The target was the transporter-associated domain-containing protein of a Gammaproteobacteria bacterium.

Target sequence: MDIMPQADGTFMLEGSMMIRDINRRIDWDLPTDGPKTLSGLILETAQSIPESNVGITIGPYRLETVLIKDNVVKMAKAERIELETDEEEEED

Starting minibinder: LKPGERRRFIRRDRNGKETPVEVYPATEEYTENEIVRFMLGLRARRQARVLETEPELRRAQDRAARGGATIDEVERLNDRLEAARAAQ

The two are predicted to dock like this:
């Protein structure tokens, strides 16, 4: 499994890639407390096997499916975006 | 999901950290040819990455090709190459 960086700063990912490996390679913090793969995370979050491609947003991360086949996400496009940070101070 | 529909909720991890989540219809569509191009590109990157991240494997491979390796060394090289390939 590997990651394909795009010219616009997004990444093309295989859905079978382990979330832990994604986080390690591009220094992201996708949740690892549930499904182990990107496909599992997307399908769990969508709560269904969609008939057409879906997108999800988890914190600063946007994940859109590119290919869904045999009830599995085969490929997805991933992007890190800056969330609005009004009033979110880093202080305790 | 219906066109334009978004579902919003809060995801809580095992440490109690809350993360906003949305689910929506995808905003981009790709042709089959574009998807195949991505798939082939990822395969090529995986191959190149193995050789790039294992310089000691490349050096060991070059040494064995020069004929200075023992049988045990070649067997270990083959095992390392297989393990590095499987780790991708």
């Amino acid at each position: 499994m590997d990651i394909m960086p795009q010219a616009d700063g997004t990444f093309m990912l295989e859905g079978s890639m382990m979330i832990r490996d994604i986080n390690r390679r591009i220094d992201w913090d996708l949740p690892t407390d549930g499904p182990k793969t990107l496909s599992g995370l997307i399908l769990e979050t969508a709560q269904s096997i969609p008939e057409s491609n879906v997108g999800i947003t988890i914190g600063p991360y946007r994940l859109e499916t590119v290919l869904i086949k045999d009830n599995v996400v085969k490929m997805a496009k991933a992007e890190r975006i800056e969330l609005e940070t009004d009033e979110e101070e880093e202080e305790d | 999901l219906k066109p334009g529909e978004r579902r919003r909720f809060i995801r809580r991890d095992r440490n109690g950290k809350e993360t906003p989540v949305e689910v929506y219809p995808a905003t981009e569509e790709y042709t089959e040819n574009e998807i195949v191009r991505f798939m082939l590109g990822l395969r090529a990157r995986r191959q190149a990455r193995v050789l790039e991240t294992e310089p000691e494997l490349r050096r060991a491979q070059d040494r064995a090709a020069r004929g200075g390796a023992t049988i045990d060394e070649v067997e270990r090289l083959n095992d390392r190459l297989e393990a590095a390939r499987a780790a991708q």

All structures and outcomes described here were computed, and none was measured by experiment.

## Mutant 1: R11Q, V21L and R46N

Applied to the starting design, the initial reference, R11Q, V21L and R46N yielded a binder predicted to be looser. In the binder's first strand, R11 had rested on target P31 and formed a salt bridge with target D33, whereas glutamine only grazed target E44. L21, in the second strand, kept target I58 and added T45, while N46, in the first helix, nearly left target M1. Binder R14 also lost its hydrogen bond to the D33 backbone. A weaker grip on that target loop may have contributed, although no replacement was isolated.

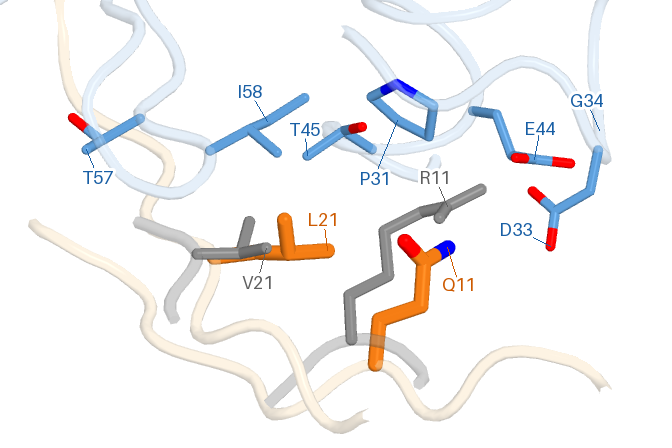
R11Q and V21L near target P31, D33, T45 and I58, with old side chains gray, new ones orange and target residues blue. In every panel, a dashed line is a polar contact in that particular model; the description keeps to bonds found in a majority of the models.

## Mutant 2: I35E

With I35E in place, the binder was expected to bind far worse. I35, in the first helix, had lain against target V66 and L67, and the mutant could not be placed on the target with confidence. Covering these nonpolar residues with a carboxylate would probably cost it its water without supplying a partner.

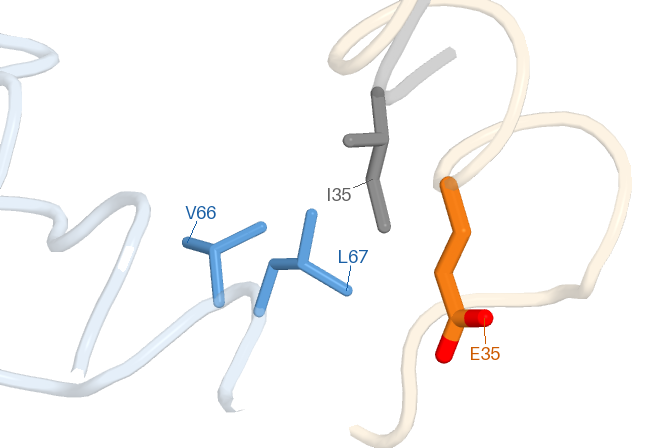
I35E beside target V66 and L67.

## Mutant 3: V21W, Y30S and R46K

The combination of V21W, Y30S and R46K was predicted to be strongly affinity-reducing. Tryptophan extended beyond target I58 to P31, L41 and T45, while binder R11 and R14 lost their contacts with that P31–D33 loop, perhaps through crowding. Serine gave up the packing on target V66 and the hydrogen bond to target K77 that Y30 had made from a binder loop. K46 left target M1 and only brushed D2 and E14. The blame could not be apportioned.

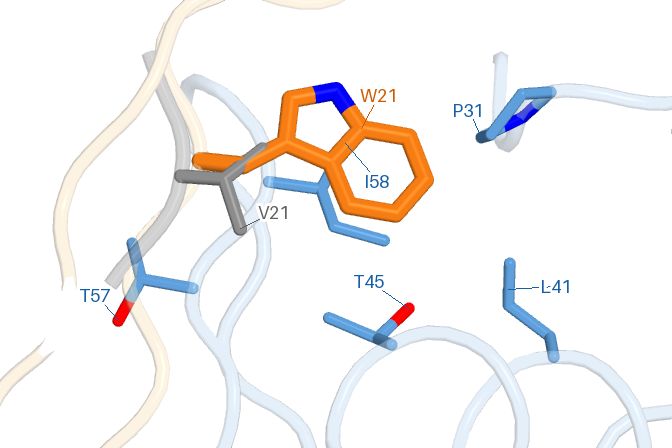
V21W among target P31, L41, T45 and I58.

## Mutant 4: E22Q, E28K and R45L

With E22Q, E28K and R45L, the modelled hold on the target was essentially unchanged, and the reference stayed. Q22 preserved the strand's hydrogen bond to target T57, which involved only backbone atoms. K28 lost the loop's salt bridge to target K77 and backbone bond to target E64, and L45 largely withdrew from target D2 and M4. These contacts seemed dispensable, unless a new hydrogen bond from binder E29 to target N53 compensated.

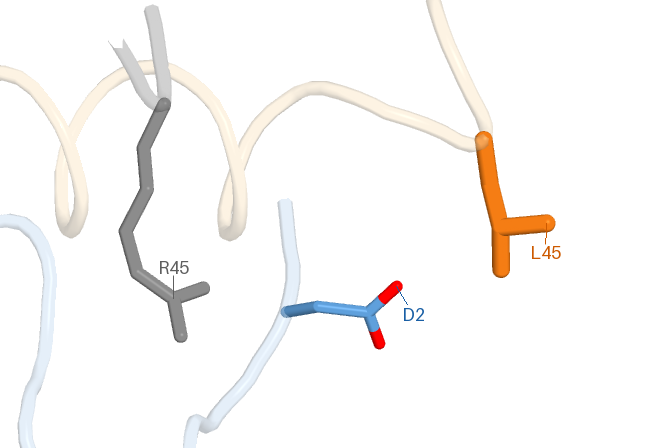
R45L near target D2, with the old binder laid onto the new pose.

## Mutant 5: R14K, F38I and R46Y

Introduced into the reference, R14K, F38I and R46Y produced no net change in predicted binding and were not kept. K14 still hydrogen-bonded to target D33, now through its own backbone, and Y46 retained target M1 while adding a backbone bond to D2. In the first helix, I38 covered target M12 and M75 as phenylalanine had, suggesting that these flexible methionines did not require an aromatic partner.

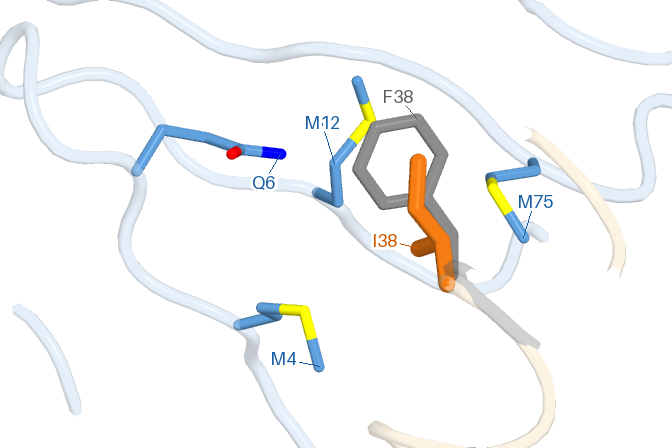
F38I facing target M4, M12 and M75.

## Mutant 6: T19I, E29T and L42W

Applied together, T19I, E29T and L42W yielded a binder computed to be equivalent to the reference, which was retained. I19 lay on target I58 as threonine had, and binder position 29 remained without a steady partner. L42 had touched target I3, M4 and E14. Tryptophan spread across D2, M4, M12, L13, E14 and M75 and hydrogen-bonded to the M12 backbone. The site evidently had room for a large ring, but broader contact brought the mutant no overall advantage.

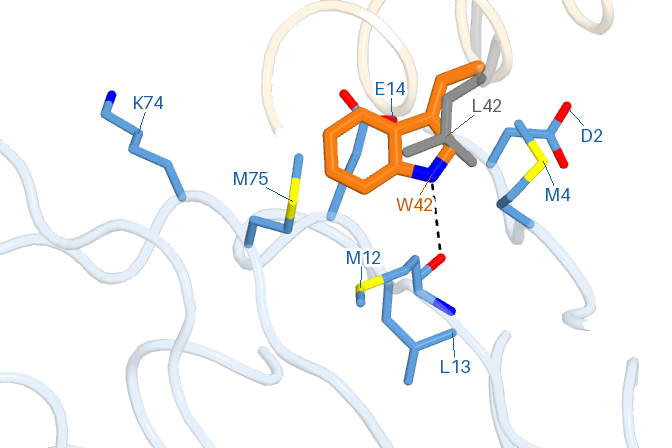
L42W against target M4, M12, L13, E14 and M75.

## Mutant 7: N33D, R37K and F38L

With N33D, R37K and F38L in place, the binder was predicted to bind better, and it became the reference. Binder positions 33 and 37 had no steady target contact before or after. L38 added target M4 to M12 and M75, while binder L42 gained target M12 and M75 and binder R43 reached target E14. A few contacts lapsed, including the bond from binder Y30 to target K77. Leucine may have seated the helix more snugly on the methionines, but its effect was not separated from the others.

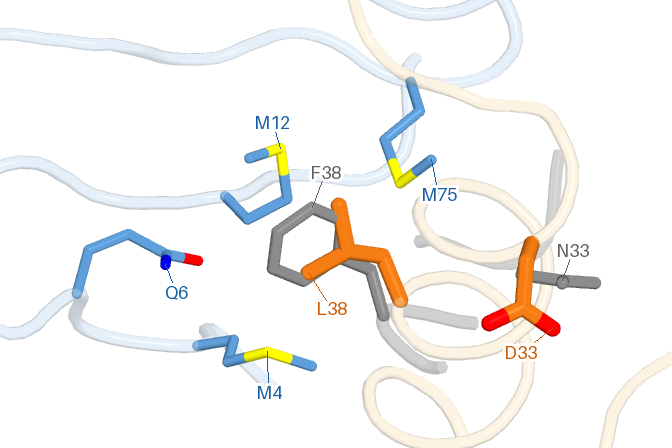
F38L and N33D, with target M4, Q6, M12 and M75.

## Mutant 8: R14H, A26N and L42H

The replacements R14H, A26N and L42H were together predicted to reduce affinity sharply. H14 stayed on target D33. N26, just past the second strand, kept its backbone bond to target N53 and reached E64 and T65, but neighbouring binder T27 lost its hydrogen bonds to target E64. H42 lost target M12 and L13. Either a crowded loop or a polar ring among the methionines could have been responsible.

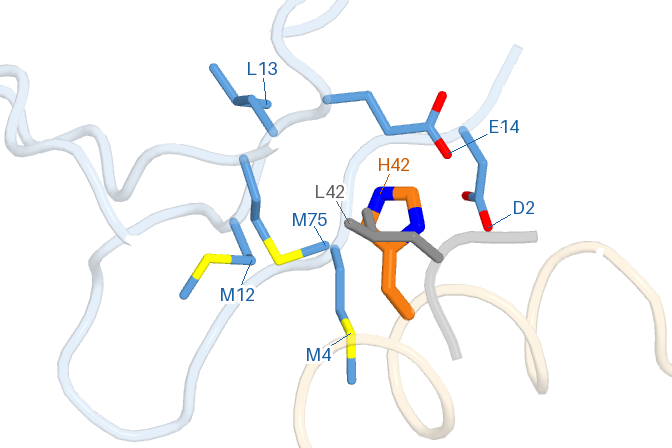
L42H near target M4, M12, E14 and M75.

## Mutant 9: P20I, L38Q and D72S

With P20I, L38Q and D72S, the predicted hold on the target loosened greatly. I20 lost the backbone hydrogen bond that proline had made to target G59. Q38 bonded to target Q6 but left M4, and placed a polar amide against M12 and M75. S72, in the third helix, gave up a salt bridge to target K69. Three separate regions were disturbed, so no single cause could be assigned.

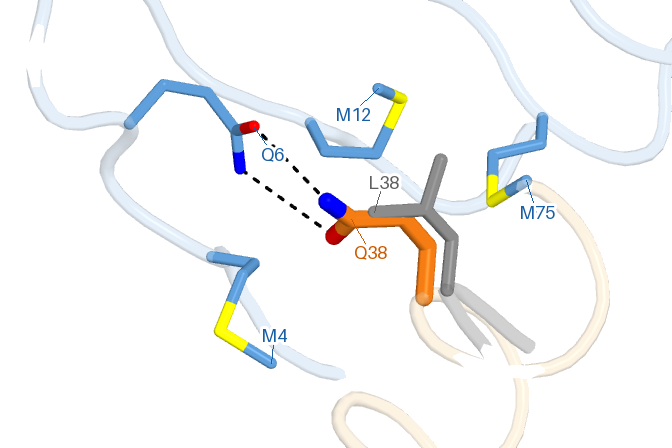
L38Q among target M4, Q6, M12 and M75.

## Mutant 10: V21L, Y24I and I35V

Introduced into the reference, V21L, Y24I and I35V produced a large loss in predicted binding. No reliable arrangement of the complex emerged. All three positions had provided packing: V21 on target T45 and I58, I35 on target V66 and L67, and Y24 on target G55, I56, R62 and E64, with hydrogen bonds to G55 and E64. Since every new side chain was nonpolar, greasiness alone was apparently insufficient without the appropriate shape.

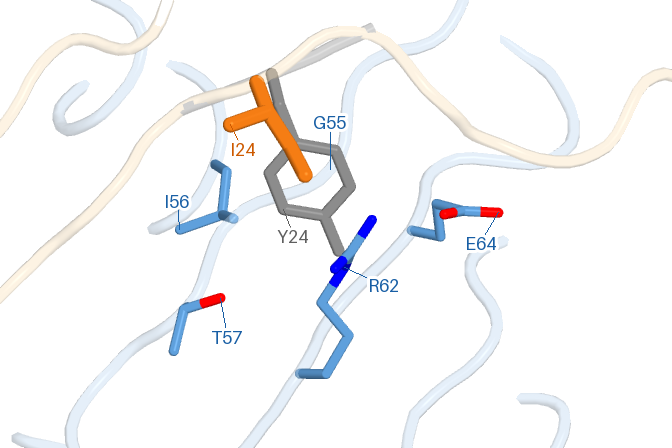
Y24I near target G55, I56, R62 and E64.

## Mutant 11: V21Q

V21Q, applied alone, yielded a binder predicted to be much looser. Glutamine touched target T45 and I58 just as valine had, so the local contacts did not explain the loss. Valine is compact, nonpolar and well suited to a strand, and glutamine is longer and polar. A need for a small branched residue would also fit the earlier mutants bearing leucine or tryptophan here.

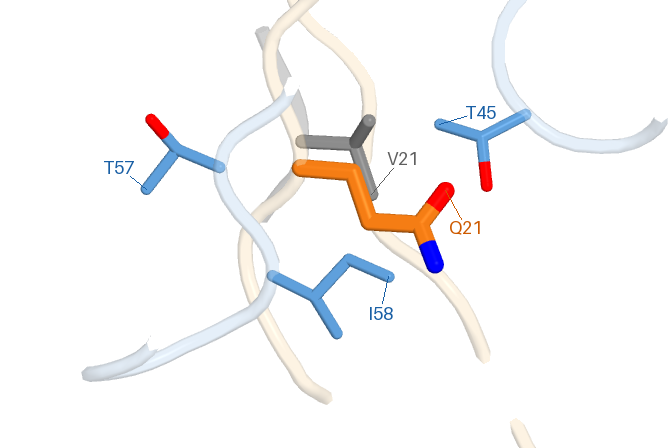
V21Q beside target T45, T57 and I58.

## Mutant 12: Q61W

With Q61W in place, the binder was expected to bind better, and the replacement was carried forward. Neither residue, in the second helix, had steady contact with the target. Elsewhere, binder Y30 gained target M12 and binder M39 regained target M75, while binder E75 lost a salt bridge to target K69. The effect was presumably indirect, and the contacts did not establish its cause.

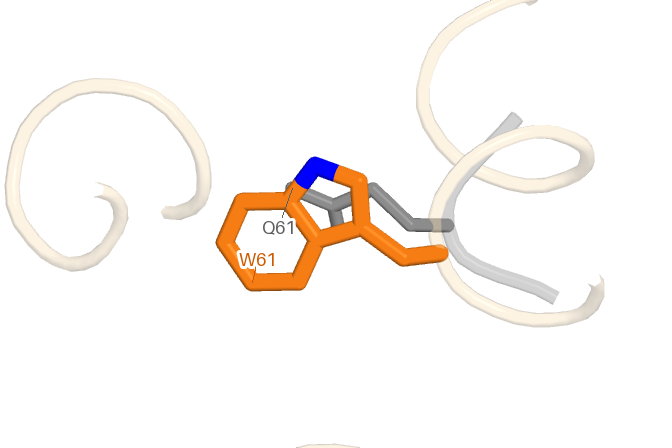
Q61W, with no target residue close enough to be drawn.

## Mutant 13: L42K

L42K was computed to be strongly affinity-reducing. Lysine hydrogen-bonded to the backbone of target D2 and M12 and still touched M4, E14 and M75, but lost leucine's packing on I3, M12 and L13. Even with acidic residues nearby, the new bonds probably could not repay the lost nonpolar contact. This reading agreed with the mutants that carried tryptophan and histidine here.

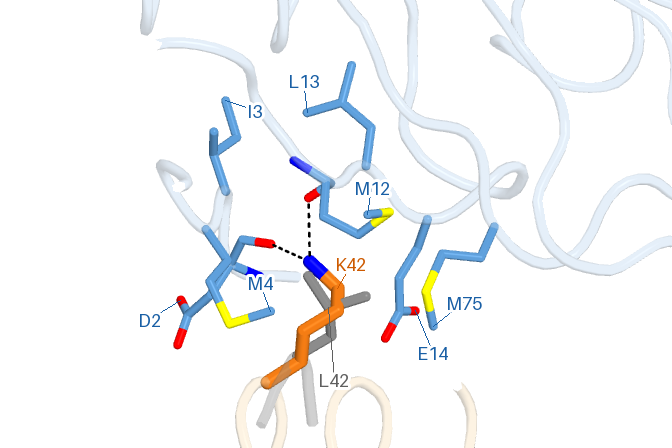
L42K among target D2, M4, M12, E14 and M75.

## Mutant 14: K2S, Y24W and M39L

With K2S, Y24W and M39L, the modelled hold on the target loosened. Binder position 2 remained clear of the interface, and L39 kept methionine's contact with target M75. W24 preserved the backbone bond to target G55 and added T57, but lost both packing and hydrogen bonding to E64. That made it the likeliest cause, although this mutant could not prove it.

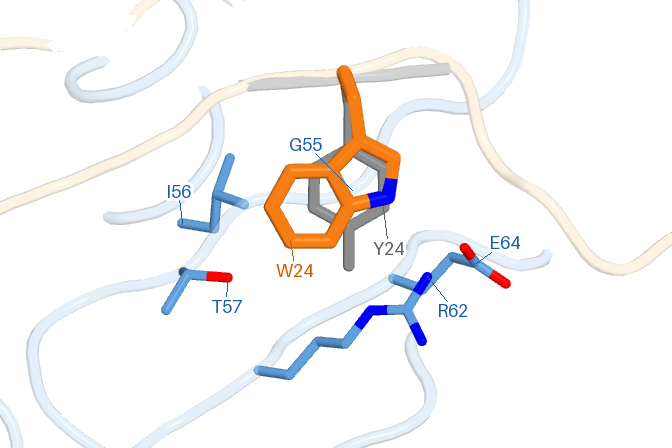
Y24W over target G55, I56, T57, R62 and E64.

## Mutant 15: E22D, Y30V and G41I

Introduced into the reference, E22D, Y30V and G41I produced a steep loss in predicted binding. D22 kept the backbone bond to target T57, though aspartate generally suits strands poorly. V30 held target V66 but no longer reached M12, and I41 pressed on target M4, which glycine had scarcely met. Binder T27 also lost its bonds to target E64, and binder I35 left target V66. Shrinking residue 30 may have unsettled this region, but the replacements were not separated.

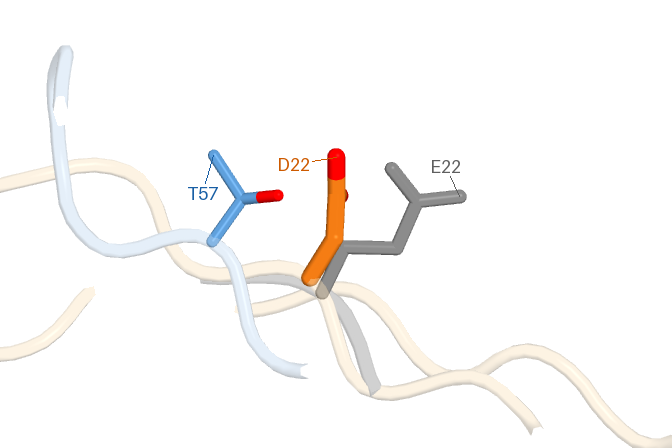
E22D beside target T57.

## Mutant 16: Y24W

Y24W, applied by itself, yielded a binder predicted to be looser, showing that it sufficed for a loss like that of mutant 14. The ring again touched target T57 and left E64. Binder T27 lost its side-chain bond to E64 too, and binder E28 lay unfavorably near that like charge. Tyrosine probably suited the site because it combined a flat packing surface with a hydroxyl able to reach the carboxylate.

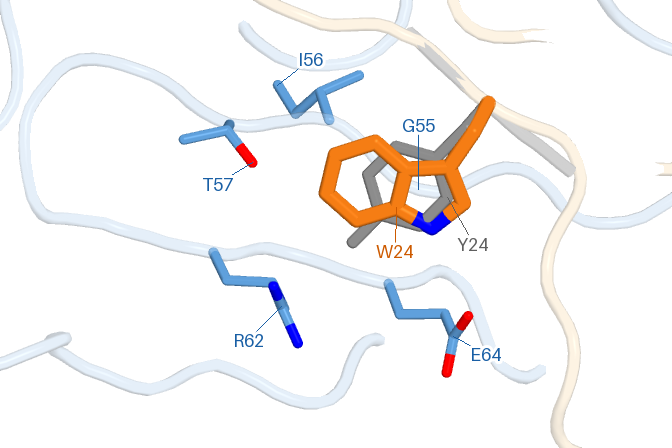
Y24W with target G55, T57, R62 and E64.

## Mutant 17: R14S

With R14S in place, the binder was expected to bind about the same, and arginine was kept. Serine lost the side-chain packing and hydrogen bond to target D33 but preserved the bond made by the binder's backbone. The long, charged side chain therefore seemed to contribute little in this loop.

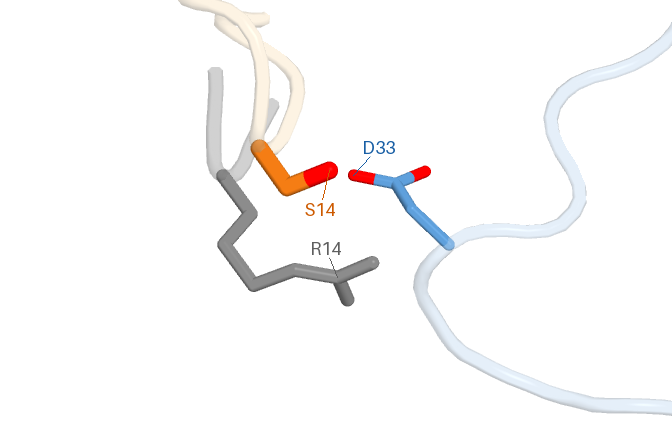
R14S beside target D33.

## Mutant 18: K2N, Y30F and N78F

Together, K2N, Y30F and N78F were predicted to enhance affinity, and all were adopted. Binder positions 2 and 78 made no steady target contact in either form. F30 covered target M12 and V66 as tyrosine had, whose hydroxyl no longer bonded to target K77 in the reference. Binder E75 regained its salt bridge to target K69, though close to the like charge of D70. Removing an idle hydroxyl may have helped, but the credit could not be divided.

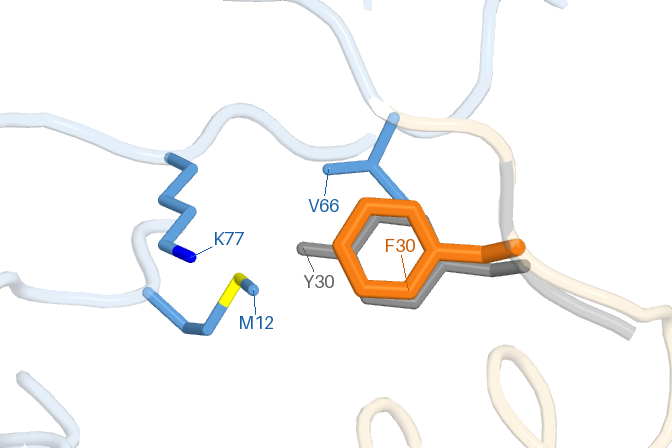
Y30F with target M12, V66 and K77.

## The final design

Mutant 18 was the best design overall, predicted to bind far better than the start and with a confidently modelled interface. It carried K2N, Y30F, N33D, R37K, F38L, Q61W and N78F, of which only F30 and L38 steadily touched the target.

Final sequence: LNPGERRRFIRRDRNGKETPVEVYPATEEFTEDEIVKLMLGLRARRQARVLETEPELRRAWDRAARGGATIDEVERLFDRLEAARAAQ

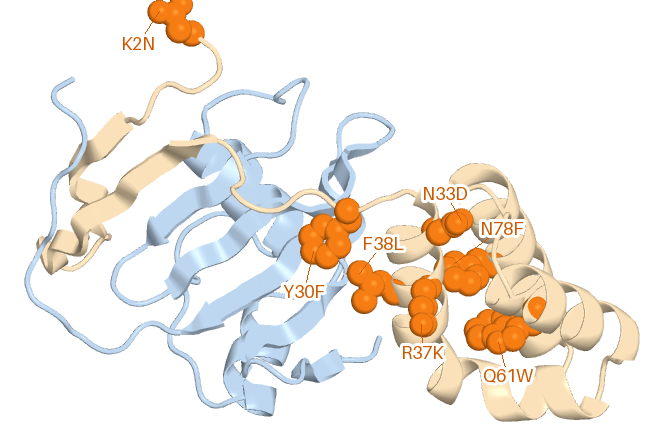
The final complex, with the target pale blue, the binder pale orange and side chains that differ from the start as orange spheres.

## What the target wanted

The predictions favored a binder strand paired through its backbone with target N53 to G59, using binder positions 20, 22, 24 and 26. Along it, they favored compact valine at 21 against target I58 and tyrosine at 24 to engage target E64. Binder V23, on target T45, A46 and I56, and T27, bonded to E64, were never varied.

They also favored nonpolar cover for target M4, M12, V66, L67 and M75, supplied by an aromatic ring at binder position 30, isoleucine at 35 and leucines at 38 and 42. The preferences at 30 and 38 rested on combined replacements. Polar side chains at binder positions 14, 28 and 45 appeared more negotiable, while the salt bridges from binder R11 and D72 were never tested alone.

The clearest things to avoid were charge at binder positions 35 and 42, glutamine at 21 and tryptophan at 24. Added hydrogen bonds did not rescue predicted binding when nonpolar packing was lost.